Shaping a nanobody against Mini-ribonuclease 3

How does a binder grip a surface where charged and oily side chains lie side by side? This mostly helical site on Mini-ribonuclease 3 from Bacillota mixes aspartates and arginines with leucines and a proline. Covering a charge costs it water, so a binder must offer polar partners while also fitting the nonpolar patches. All structures and binding effects described here come from computation rather than measurement.

Target sequence: MEQNQAPLCDRGQIQMLAYAYMGDALYDAFVRDRLIRRHPGETAHQLHLRAVRVVRCGAQAKTALGILDSLTPQERDIFRRGRNAKSPTVPKNADVGEYRLATGFEALLGYLHLHGNGERLQEILALCEAQGWEDE

Starting nanobody: QVQLAETGGGLVQPGGARTLSCAASESLDSISLIGWYRQAPGKPRELVAEINRKDQTGYGDSLKGRFTISRDNAANTVNLQMNNLAPEDTALYYCNAEVVAGGRLYEYWGQGTQVTVSS

Co-folded model of the target and the binder:
Amino acid sequence: MEQNQAPLCDRGQIQMLAYAYMGDALYDAFVRDRLIRRHPGETAHQLHLRAVRVVRCGAQAKTALGILDSLTPQERDIFRRGRNAKSPTVPKNADVGEYRLATGFEALLGYLHLHGNGERLQEILALCEAQGWEDE
Amino acid sequence: QVQLAETGGGLVQPGGARTLSCAASESLDSISLIGWYRQAPGKPRELVAEINRKDQTGYGDSLKGRFTISRDNAANTVNLQMNNLAPEDTALYYCNAEVVAGGRLYEYWGQGTQVTVSS
């Protein structure tokens, strides 16, 4: 998966929230792929209900905390910057801490993808799945 | 709940070396990431070095090669060896720790120790 022609330092206009924007899509696609394979007889509606439980902010926050010790300090720095990025819109009923952790998680995924670190991205996604999802 | 105490600051000549030490009130095994930041007058705080539980290290962009971070689990300290110091390294150096507990991420800072490089 080769998406980025330049490293982050050569793209000063890419923002942490843009990385999170990309990471949201990447994680959603990964989760859907895994849930379809794990539940081959379910309808798209049934699969959607499972996926929502896995990709919601609280579930992503728990996943992010569970993999922190597996991140290099450089990857941890990207996660921290994403967590601390100023977001103009935080849902009123959302736990702010969980929302920020989820944003940091998504920023890390987007960063790895856009900087051509696809092999590492897949390793991290595998770690996320290995922790177990509460998709019931 | 984690207290961090920095030692080792002071005055040093250009080209000199110095080791900073950060003592933690809790076991280093309970700390997910620990390291050093610095802040020079009128400048933003910046990462100097950090180390995780697996002894993987990260360094600020211009500091790699001159500074080395290490853990001493027996002393419960994280040490920053600084070599070939220059006036640009003059700053207040802070220890920082991140702890995962109870489904949350906590961050702790020390009071800082001043390093001043001058002839």

Numbering runs sequentially along each chain, without an antibody scheme. Initially, the binder's CDR1 loop meets target D69 and R76, CDR2 reaches from target D69 to R80, and CDR3 combines salt bridges with packing against target L65, R83 and L101. Each variant is built on the best design so far, called the parent sequence, and compared with it. Every change is in the binder.

Q: What does E50→D/E98→V/R104→F do?

A: Predicted affinity is much lower, and the parent sequence stays. Binder E50 in CDR2 forms a salt bridge with target R80, and binder E98 in CDR3 pairs with target R76 and R80. Aspartate shortens the reach and valine removes the charge, which may leave those arginines unsatisfied. Binder R104 only grazes target L65. The variant cannot be placed reliably, so its own contacts are unknown.

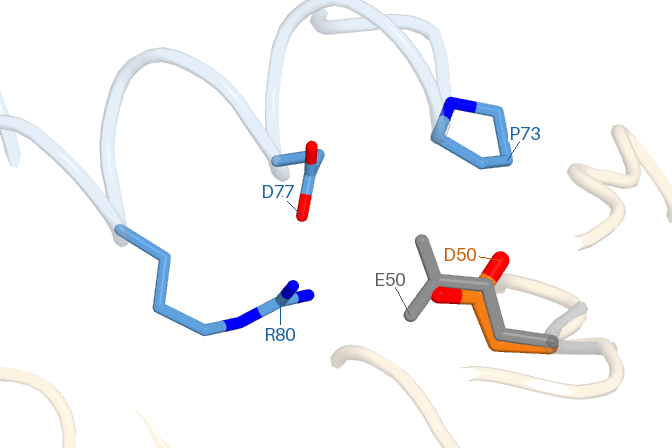
E50→D is overlaid on the parent complex near target P73, D77 and R80, with the old side chain gray, the new one orange and target residues blue. Dashes in these pictures mark polar contacts in a single prediction; the discussion ignores those that don't recur across predictions.

Q: How does N52→R/T57→I/V100→P fare?

A: It is expected to be a far weaker binder and is dropped. In the parent sequence, N52 hydrogen-bonds to the backbone of target L71, T57 brushes target P73, and V100 rests on target L65. No dependable complex emerges for the variant. Arginine may crowd the CDR2 contact, or proline may distort CDR3.

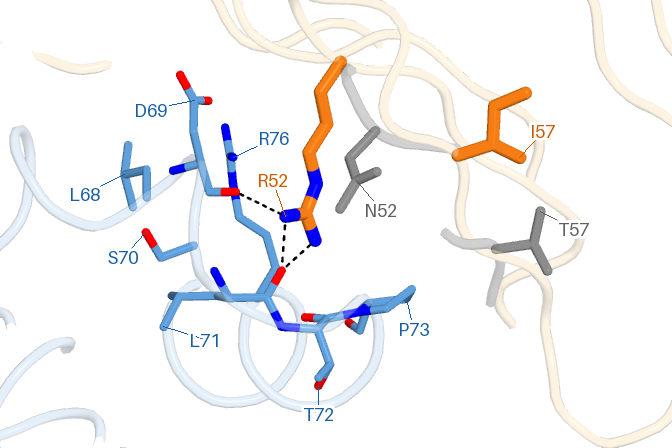
N52→R/T57→I is shown with target D69, L71, P73 and R76.

Q: And N52→M/T57→V, both in CDR2?

A: Predicted binding is improved, and both changes are carried forward. Binder M52 gives up the backbone hydrogen bond and lies against target D69, L71 and P73. Binder V57, like the threonine, hardly reaches target P73. Flexible, uncharged methionine fitting the surface is the likelier explanation, although the changes are not tested separately.

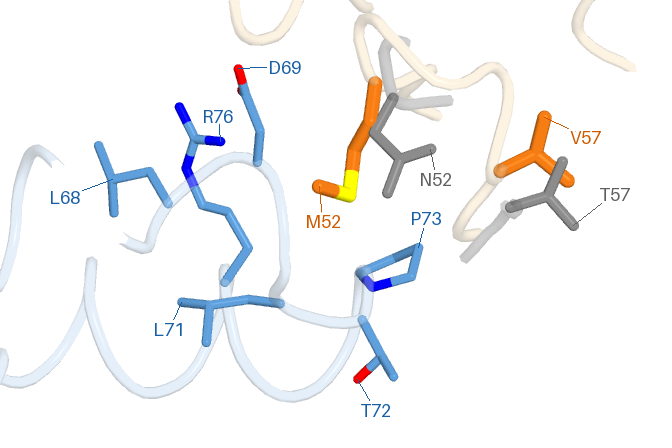
N52→M/T57→V is shown beside target D69, L71 and P73.

Q: What follows from S32→Q/E50→W?

A: Predicted binding is sharply reduced, so neither change is kept. Binder S32 in CDR1 hydrogen-bonds to target D69 and R76. Glutamine keeps the D69 bond and touches target L68, but loses the R76 bond. Tryptophan trades the salt bridge with target R80 for packing against target P73 and D77. The lost polar links apparently matter more than the gains, even though binder E107 now pairs with target R80 and binder L105 reaches target L65.

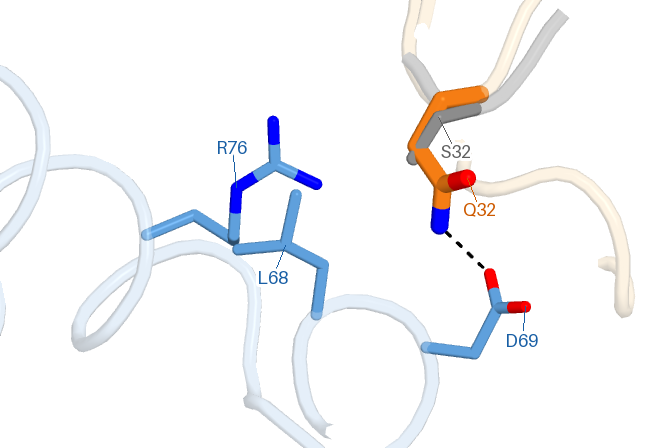
S32→Q is shown with target L68, D69 and R76.

Q: What about S32→T/D55→G/G58→K?

A: Predicted affinity is higher, and this becomes the parent sequence. Binder T32 retains a hydroxyl and the hydrogen bonds to target D69 and R76. In CDR2, binder K58 lies along target P73 and D77, where glycine offers almost nothing, and its charge may suit that aspartate. Binder position 55 has no lasting contact either way. The gain belongs to the combination, and comes despite binder E98 losing its bridge to target R80.

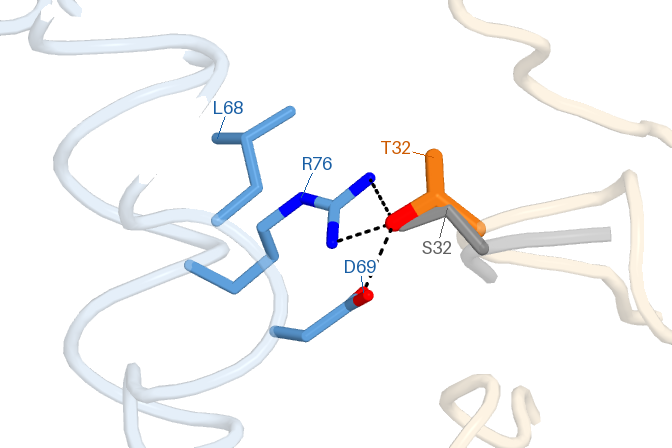
S32→T is shown with target L68, D69 and R76.

Q: How does K54→E/E98→D/L105→I compare?

A: This variant is expected to be a much weaker binder and is set aside. Its position on the target is uncertain, but the old contacts suggest reasons. Binder K54 lies against target D69, which could repel a glutamate. A shorter acid at binder position 98 may miss target R76, and isoleucine branches earlier than leucine, perhaps spoiling the fit against target R83 and L101.

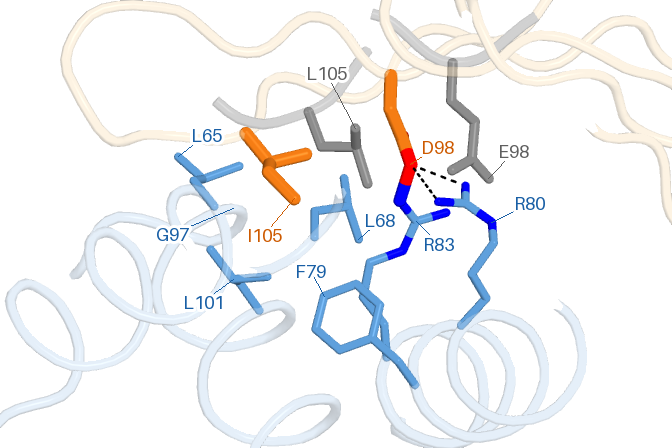
E98→D/L105→I is shown among target L68, R80, R83 and L101.

Q: What happens with T32→N/V57→T/R104→Y?

A: Predicted affinity is far lower, leaving the parent sequence in place. Binder N32 loses the hydrogen bonds to target D69 and R76, so polarity alone seems insufficient there. Tyrosine forfeits the salt bridge that binder R104 makes with target D95 in this parent sequence. Binder R53 also stops packing against target D69, while binder position 57 remains peripheral.

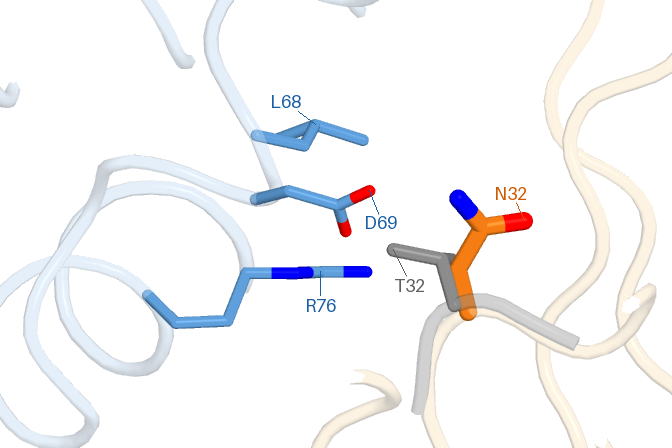
T32→N is shown near target L68, D69 and R76.

Q: Where does L33→Q/K54→Y lead?

A: Predicted binding is greatly reduced, and the changes are discarded. In CDR1, binder Q33 keeps leucine's contact with target R76 and adds a hydrogen bond, while binder Y54 still rests on target D69. However, that aspartate loses its hydrogen bond from binder T32 and its packing with binder M52. A local gain may thus cost more by disturbing its neighbours.

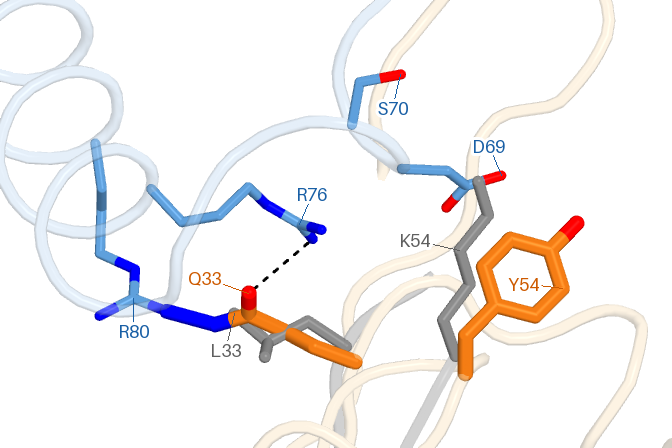
L33→Q/K54→Y is shown with target D69, S70, R76 and R80.

Q: What is the effect of Q56→W/V57→T/K58→L, all in CDR2?

A: The parent sequence stays, because predicted affinity is much lower. Binder Q56 and K58 both cover target P73, and the lysine also meets target D77. The variant has no trustworthy modelled arrangement, but tryptophan may be too bulky, and leucine may be a poor neighbour for the acid.

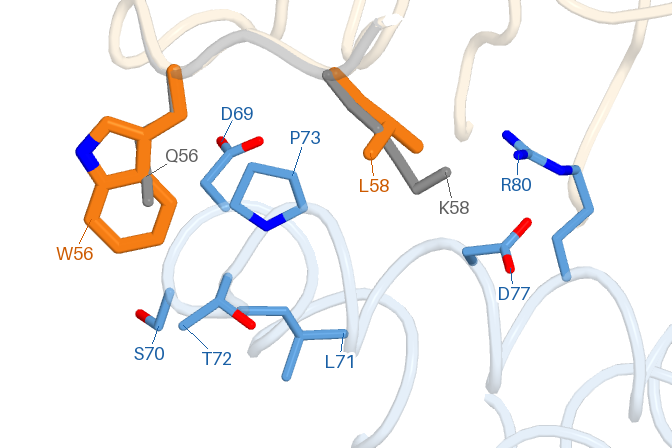
Q56→W/K58→L is overlaid on the parent complex near target P73 and D77.

Q: What comes of K58→R/G103→F/L105→Y?

A: A far weaker binder is expected, so nothing is carried forward. Binder K58 sits against target P73 and D77, binder G103 skims target L65, and binder L105 fits against target R83 and L101. Each replacement is larger, making crowding plausible, though no reliable complex is available to show it.

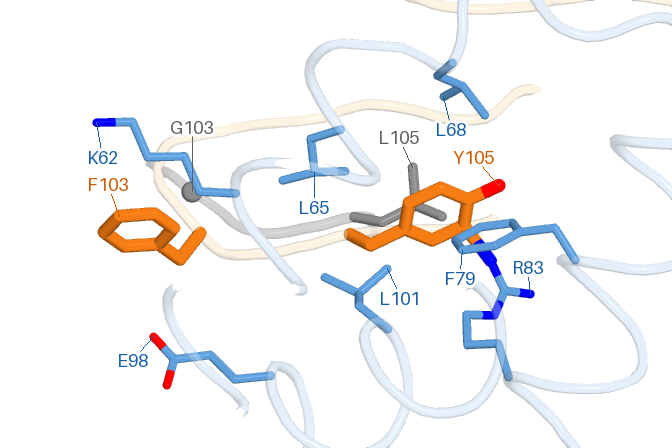
G103→F/L105→Y is shown among target L65, F79, R83 and L101.

Q: How does T32→V/Q56→H turn out?

A: Predicted binding is strongly reduced, and the variant is dropped. Valine resembles threonine in shape but lacks its hydroxyl, and the hydrogen bonds to target D69 and R76 disappear. Binder H56 still covers target P73, which makes the missing hydroxyl the likelier cause. Renewed links from binder Y37 and E98 to target R80 do not compensate.

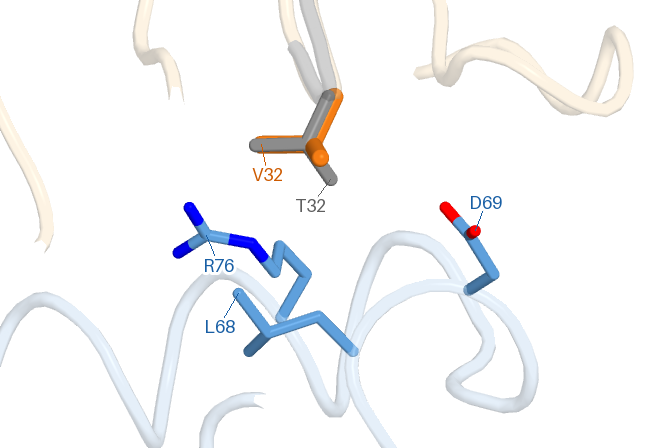
T32→V is shown beside target L68, D69 and R76.

Q: What does D29→L/R104→Q/Y106→N bring?

A: It is expected to be a stronger binder and becomes the parent sequence. Binder Q104 replaces the salt bridge to target D95 with a hydrogen bond and settles against target G97, while binder L105 gains contact with target L68. This suggests a snugger CDR3. Binder positions 29 and 106 make no persistent target contact before or after, so contacts cannot explain any part they play.

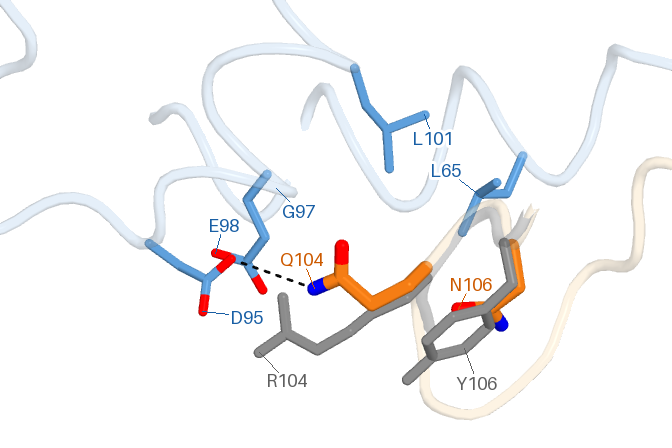
R104→Q/Y106→N is shown with target D95, G97 and L101.

Q: What about E50→D/R53→Q/L105→S?

A: Predicted affinity is far lower, and the changes are not kept. The variant's placement is unresolved, but each change threatens an existing contact. Binder D50 may fall short of target R80, binder Q53 cannot form arginine's salt bridge with target D69, and small, polar S105 is unlikely to fill leucine's place against target L68, R83 and L101.

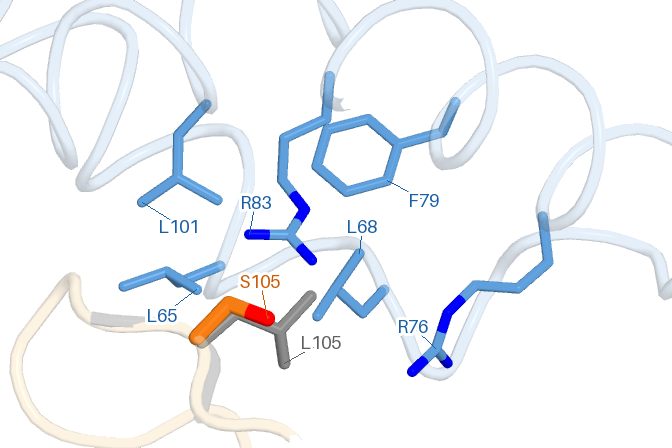
L105→S is overlaid on the parent complex near target L68, R83 and L101.

Q: How does E98→D/G103→K/L105→V, all in CDR3, perform?

A: Predicted binding is much reduced, so the parent sequence stands. Shortening binder E98 and L105 may weaken both the bridge to target R76 and the packing around target L101. Lysine also adds bulk and charge where glycine just brushes target L65 and L101. Without a credible bound structure, these remain inferences.

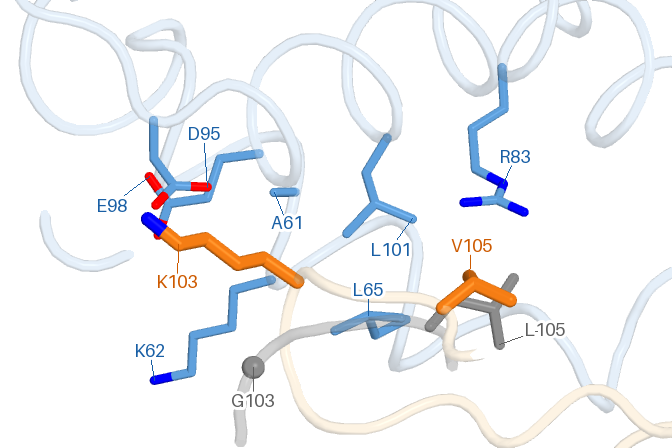
G103→K/L105→V is overlaid on the parent complex near target L65, R83 and L101.

Q: What results from T32→Q/Q56→W/Q104→R?

A: The variant is expected to be a much weaker binder and is discarded. Binder Q32 loses the hydrogen bonds to target D69 and R76. Binder M52 and R53 stop packing against that aspartate, with the methionine gaining contact with target R76. Binder W56 still meets target P73, and binder R104 restores the bridge to target D95 but gives up target G97. Disruption around target D69 is a plausible main cause.

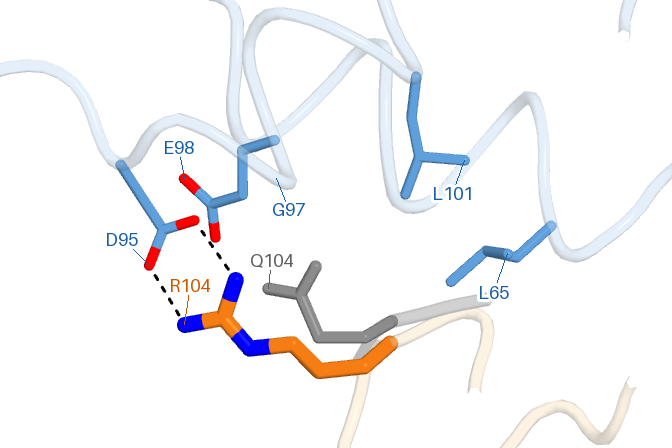
Q104→R is shown beside target D95, G97 and L101.

Q: How does T32→K/L105→I compare?

A: Predicted affinity is much lower, and the parent sequence is retained. Lysine puts a long, positive side chain where threonine bonds to target D69 and the likewise positive R76. Isoleucine may fit less well than leucine against target L68, R83 and L101. The modelled complex is too uncertain to support either explanation directly.

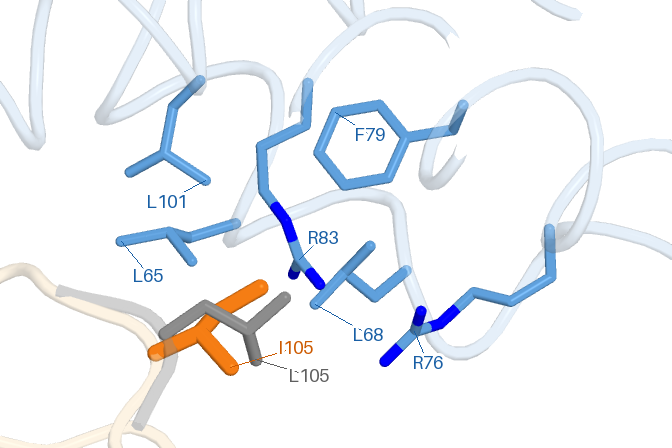
L105→I is shown among target L68, F79, R83 and L101.

The best design overall carries D29→L/S32→T/N52→M/D55→G/T57→V/G58→K/R104→Q/Y106→N. Its predicted affinity is far higher than that of the starting nanobody, and its interface is modelled with confidence.

Final sequence: QVQLAETGGGLVQPGGARTLSCAASESLLSITLIGWYRQAPGKPRELVAEIMRKGQVKYGDSLKGRFTISRDNAANTVNLQMNNLAPEDTALYYCNAEVVAGGQLNEYWGQGTQVTVSS

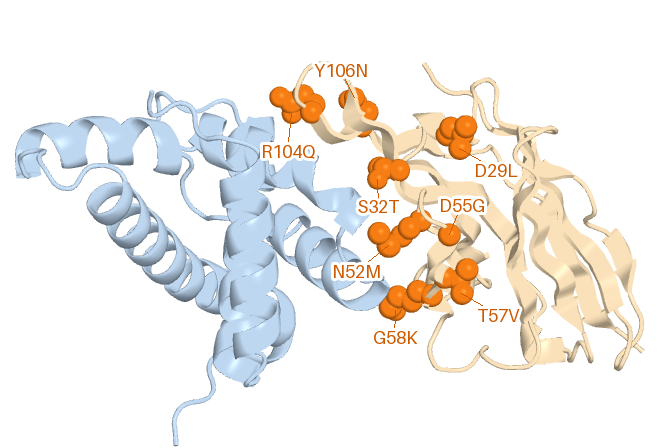
The whole final complex shows the target in pale blue and the binder in pale orange, with side chains that differ from the start as orange spheres.

The predictions favor a small hydroxyl side chain at binder position 32, linking target D69 and R76, with binder L33, M52 and K54 packed around those residues. They also favor opposite charges with enough reach: binder R53 for target D69, binder E50 for target R80, and binder E98 for target R76. Binder Q56 and K58 cover target P73. In CDR3, the favored arrangement has V100 against target L65, Q104 at target D95 and G97, and L105 against target L68, R83 and L101.

Because the changes come in groups, individual preferences remain inferences. Still, the predictions argue against removing the hydroxyl at binder position 32, shortening or neutralizing binder E50 and E98, and replacing binder L105, even with isoleucine. They favor added packing that leaves the hydrogen bonds to target D69 and R76 intact.